# Designing a minibinder against allophanate hydrolase

The binder covers a surface of Actinomycetes allophanate hydrolase built from strands and loops. A strand running into an alanine- and proline-rich loop forms its center, with charged residues toward the margins.

Target sequence: MRNGVQITSQGDAAVRVRFTGGGTEERWQDVRRLVSRLEELRLPAISGVAATYDSALVEFDSLSVRLEDLESLLRYALARDTRTAATADREPRRFRVPVRYGGEPGPDLGMVADHFGETEEDLIALHSARWYLVRCFGAPAASPMMDGLRDGVSVPRRGDPRVRVPEGSVAVAGVQSLIYSVPAPAGWRLIGRTPAVLVSTRHDEVCAYRPGDLLSYFPIGDGDWASYEGLTMEDFRV

Starting minibinder, 81 residues: GYYRYEDDDFTLHFYVSRDDFDDDDYYGFHYRIKNKKGKTWHFSGVLNPEDDGFEDYGFDDIYYIFRDILLDFFRNNIRRS

None of these binders has been made or tested; structures and binding outcomes alike are computed. Each design is compared with its parent, the best design so far.

1. D23G/H42S/G45F/I69Y. Binder Asp23 has no stable contact, His42 hydrogen-bonds to target Glu59, Gly45 grazes the central strand, and Ile69 rests on target Pro140. The model says these replacements greatly weaken the interface, so the parent stays. Phe45 covers the central loop, but Tyr69 reaches toward target Arg164 and the binder shifts. Tyrosine may be too bulky here, though no replacement is tested alone.

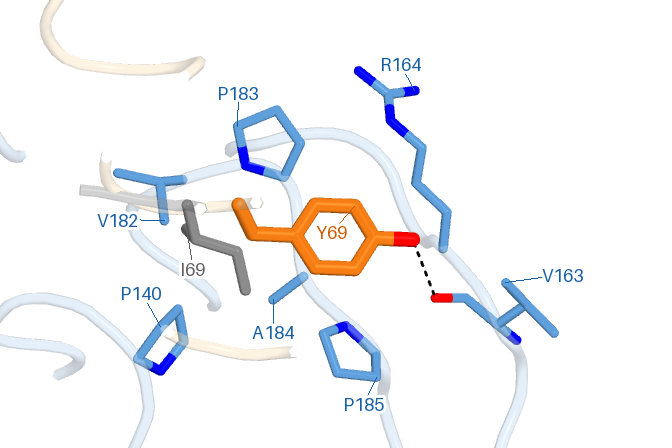
I69Y, with the old side chain gray, the new one orange, and target residues including Pro140, Arg164 and Pro185 blue. Dashes in these pictures mark polar contacts in a single prediction; the discussion ignores those that don't recur across predictions.

2. Y15H/R32K/H42S/F43Q. Binder Tyr15 touches target Ala14 and Leu57, Arg32 and His42 engage target Glu59, and Phe43 meets target Ala141 and Val206. Computed for this set: tighter binding, making it the new parent. The binder repositions, and the first three sites keep little contact, while Gln43 fits against target Phe137, Ala142 and Val206. Slender, flexible glutamine may suit that space better than a ring.

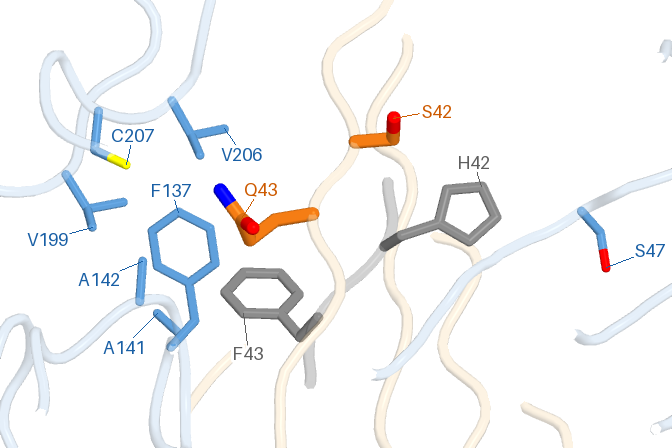
F43Q and H42S near target Phe137, Ala142 and Val206.

3. W41R/F54Y/I69Y. Binder Trp41 lies across the target loop from Thr201 to Val206, while Phe54 and Ile69 share target Pro185. In simulations of the complex, this variant is predicted to bind less favorably than the parent, so it is set aside. All three new residues hydrogen-bond to target backbone, but Tyr69 leaves target Pro140. The polar bonds probably do not repay the lost nonpolar packing.

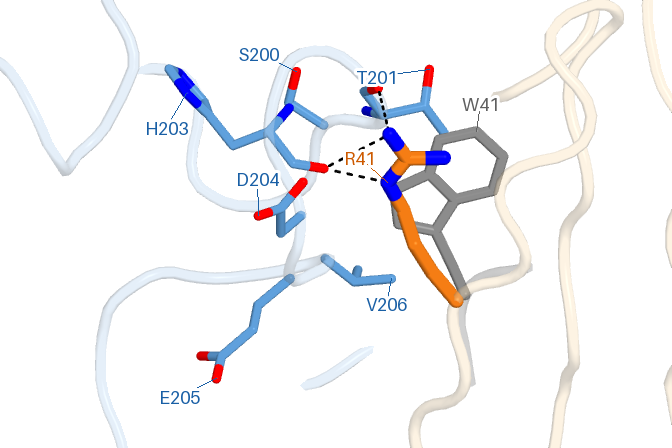
W41R beside target Thr201, His203 and Val206.

4. Q43W/V46I/I69F/F73M. Binder Gln43 and Val46 contact target Phe137, Ile69 touches target Pro140 and Pro185, and Phe73 spans target Val182 and Val199. This variant is one to drop: it is predicted to bind far worse. Ile46 preserves the backbone hydrogen bonds, but Trp43 loses Phe137, Phe69 leaves both prolines, and Met73 loses Val199. Shape seems to matter more than hydrophobicity alone.

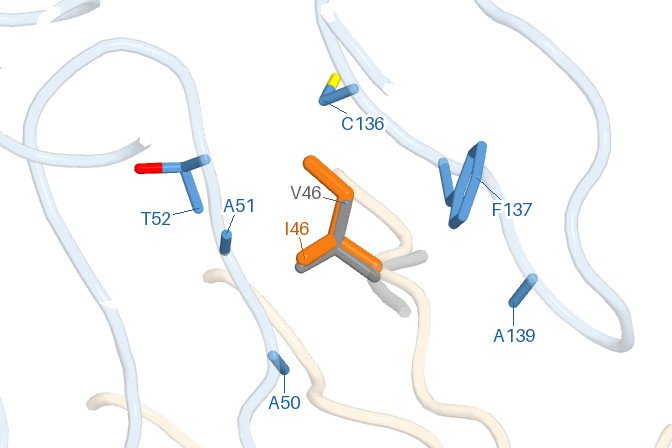
V46I among target Thr52, Cys136 and Phe137.

5. W41K/Q43F/D51E. Binder Trp41 covers target Thr201, Gln43 meets target Phe137, Ala142 and Val206, and Asp51 pairs with target Arg157. Following these replacements, the binder is expected to hold much less tightly, and the parent stays. Glu51 keeps the salt bridge, whereas Lys41 loses Thr201 and Phe43 touches only target Ala141. Reduced packing along this binder strand is a plausible cause.

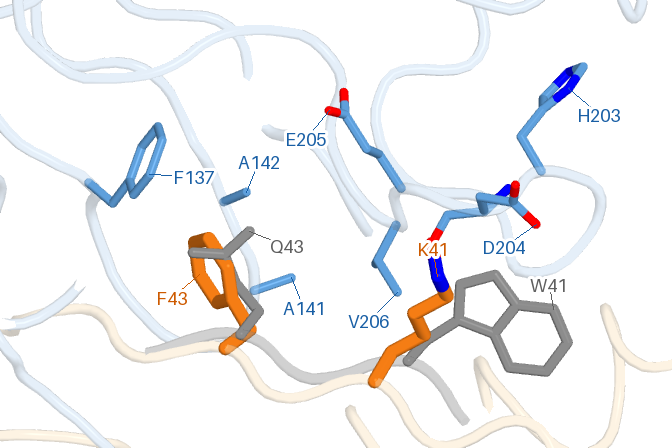
W41K and Q43F near target Ala141, Asp204 and Val206.

6. D20E/F66Y/L70K/F74Y. The backbone of binder Asp20 bonds to target Gln10, Phe66 and Leu70 cover the central loop, and Phe74 meets target Val199 and Thr201. The model says the interface weakens sharply, so nothing is kept. Glu20 loses its bond, Tyr66 packs as before, Tyr74 loses Val199, and Lys70 bonds to the backbone of target Pro140. Placing a charge against this nonpolar loop is probably costly.

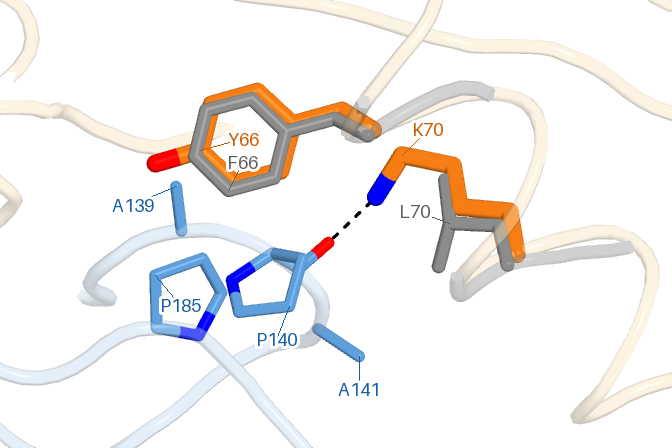
F66Y and L70K beside target Ala139, Pro140 and Ala141.

7. H13N/F29L/Q43F. Binder His13 has no lasting contact, Phe29 spans target Gly138 to Ala141, and Gln43 touches target Phe137, Ala142 and Val206. Computed for this trio: weaker binding, leaving the parent in place. Leu29 reaches only target Ala139, and Phe43 trades Phe137 and Ala142 for Ala141. Either loss of coverage could be responsible.

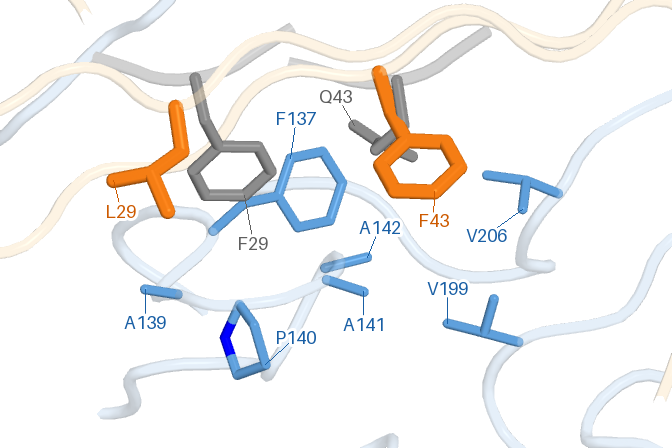
Q43F and F29L near target Ala139, Ala141 and Val206.

8. S17I/G28E/G45F. Binder Ser17 hydrogen-bonds to target Glu59, while both glycines only skim the surface. In simulations, this variant is predicted to bind more favorably than the parent, and it becomes the new parent. Ile17 contributes little contact, Glu28 forms a salt bridge with target Arg16, and Phe45 lies along target Phe137 to Ala141, taking over contacts from binder Phe29. Charge pairing and filled space probably help. G45F also appears in the unsuccessful design 1, so its value may depend on its neighbors.

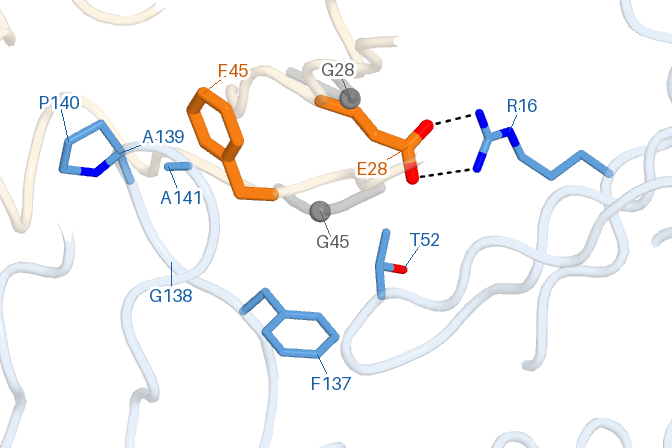
G45F and G28E with target Arg16, Thr52 and Phe137 to Ala141.

9. H30Y/Q43Y/N77Y. Binder His30 brushes target Ala50 and Leu57, Gln43 sits against target Phe137, Ala142 and Val206, and Asn77 has no regular partner. This variant is dropped, with worse predicted binding. Each tyrosine makes new contacts, yet binder Trp41 and Phe74 both lose target Thr201. The added rings may displace more useful packing.

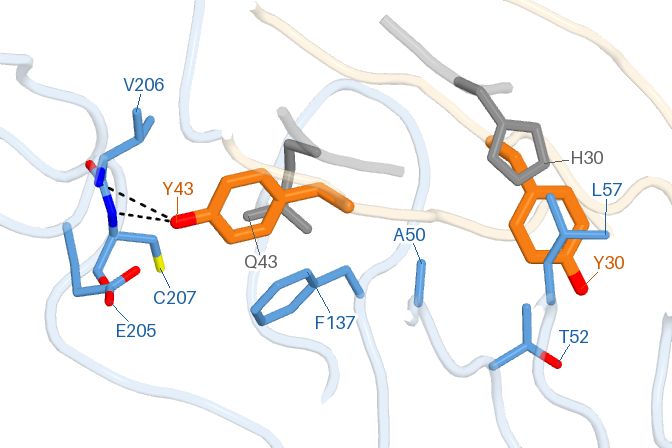
Q43Y and H30Y near target Leu57, Phe137 and Cys207.

10. E28L/F45W/F66L. Binder Glu28 pairs with target Arg16, while Phe45 and Phe66 share target Ala139 and Pro140. Following these replacements, the binder is predicted to hold less tightly, so the parent remains. Leu28 cannot form the salt bridge, Trp45 loses target Gly138, and Leu66 loses Ala139. Binder Val46 also gives up its backbone bond to Ala139, suggesting a disturbed central fit.

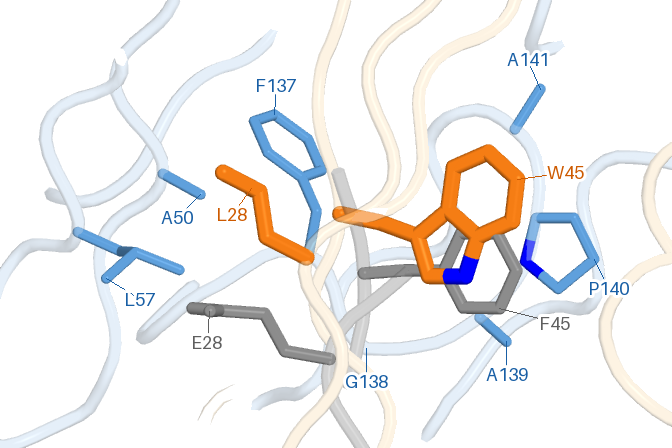
F45W and E28L with target Ala50, Leu57 and Phe137 to Ala141.

11. Y26I/K39R/L70K. Binder Tyr26 makes only glancing contact, Lys39 pairs with target Asp204, and Leu70 rests on target Ala141. The model says this set weakens the interface severely, and it is discarded. Arg39 keeps the salt bridge and adds hydrogen bonds. Lys70 again bonds to the backbone of target Pro140, while binder Tyr31 loses Ala141. As in design 6, partly burying lysine is the likely penalty.

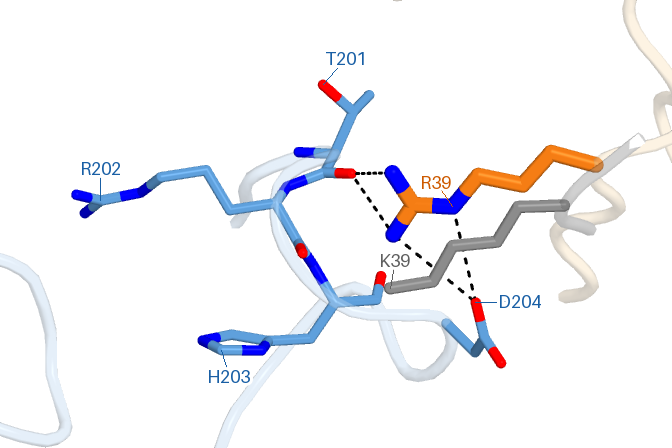
K39R beside target Thr201, Arg202 and Asp204.

12. D19E/E28A/D52Y. Binder Asp19 and Glu28 pair with target Arg18 and Arg16, respectively, and Asp52 grazes target Trp188. Computed for these replacements: weaker binding, so none carries forward. Tyr52 gains packing on target Ala139 and Pro185, but Ala28 cannot pair, and Glu19 switches to Arg16, close to target Asp54. A lost salt bridge and repulsion between the acids may outweigh the gain.

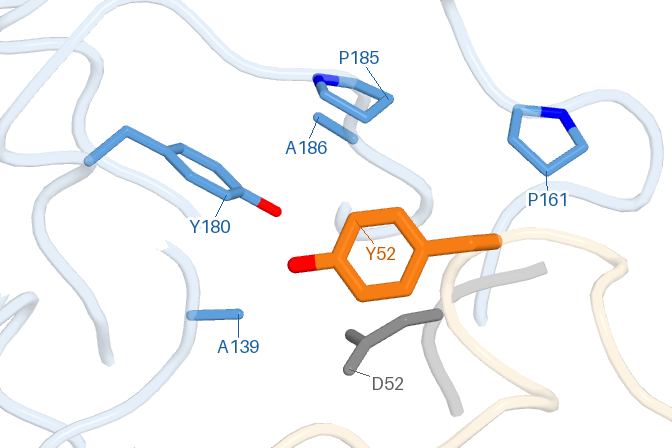
D52Y near target Ala139 and Pro185, with the old binder overlaid on the new pose.

13. F45Y/V46P/F66I. Binder Phe45 and Phe66 cover the central loop, and Val46 bonds backbone to backbone with target Phe137 and Ala139. In simulations, this variant is predicted to bind far less favorably than the parent, which stays. Both bonds vanish, Tyr45 and Ile66 cover less, and the binder moves. Proline lacks an amide hydrogen and fits strands poorly, so it probably breaks the pairing.

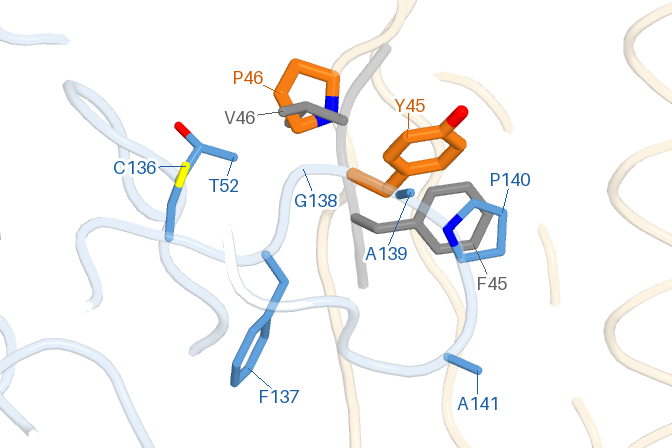
F45Y and V46P along target Phe137 to Ala141.

14. W41E/D51E/I69Y. Binder Trp41 lies on target Thr201, Glu205 and Val206, Asp51 skims target Arg157, and Ile69 bridges target Pro140 and Pro185. This variant is another to drop, with much worse modelled binding. Glu51 gains a salt bridge and Tyr69 keeps both prolines, but the binder shifts and Glu41 nearly loses contact. An acid is probably a poor substitute for tryptophan beside an already acidic loop.

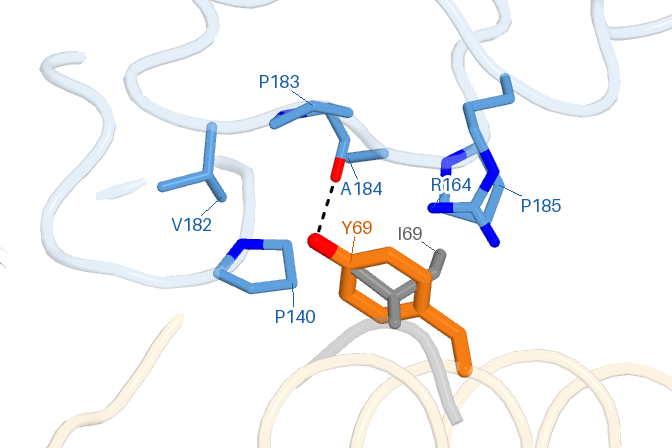
I69Y among target Pro140, Pro183 and Pro185.

15. F21V/T40V/E50D/F74N. Binder Phe21 leans on target Arg18 and Thr20, Phe74 covers target Val199 and Thr201, and Thr40 and Glu50 make little or no contact. Following these replacements, the binder is expected to hold less tightly, and the parent stands. Val21 scarcely reaches Arg18, Asn74 disengages, and the binder resettles. Losing two aromatic surfaces is the likely cost.

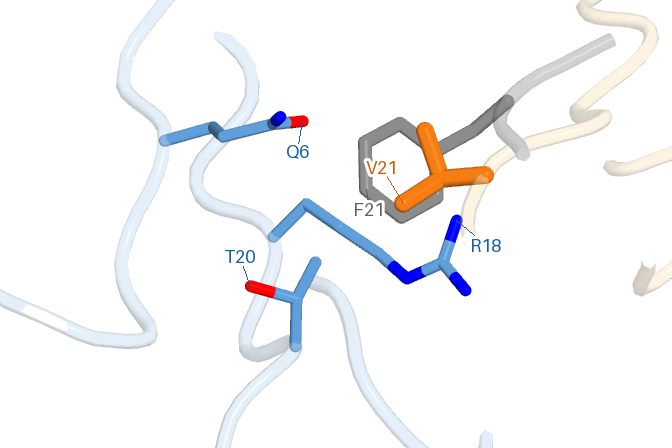
F21V near target Gln6, Arg18 and Thr20.

Design 8 is the best overall. It carries Y15H/S17I/G28E/R32K/H42S/F43Q/G45F and is predicted to bind better than the starting binder, with a confidently modelled interface.

Final sequence: GYYRYEDDDFTLHFHVIRDDFDDDDYYEFHYKIKNKKGKTWSQSFVLNPEDDGFEDYGFDDIYYIFRDILLDFFRNNIRRS

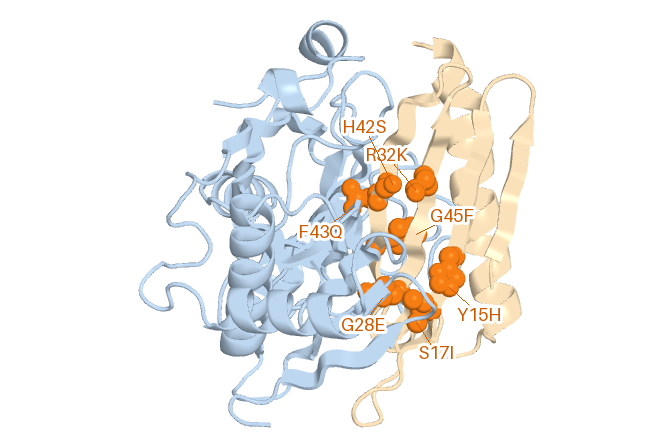
The final complex, with the target pale blue, the binder pale orange, and side chains that differ from the start as orange spheres.

The predictions favor a binder that pairs its backbone with target Phe137 and Ala139 through a strand residue such as Val46, then surrounds the central loop with nonpolar Phe45, Phe66, Ile69 and Leu70. Nearby, they favor slim Gln43 and broad rings at binder positions 41, 73 and 74, against the target stretch from Val199 to Val206. At the margins, binder Asp19, Glu28 and Lys39 complement target Arg18, Arg16 and Asp204.

The predictions disfavor rings at binder positions 43 and 69, charges at 41 and 70, proline at 46, loss of the acid at 28, and smaller side chains at 21, 66 and 74. Because every design combines several replacements, each preference is an inference, best supported where it recurs.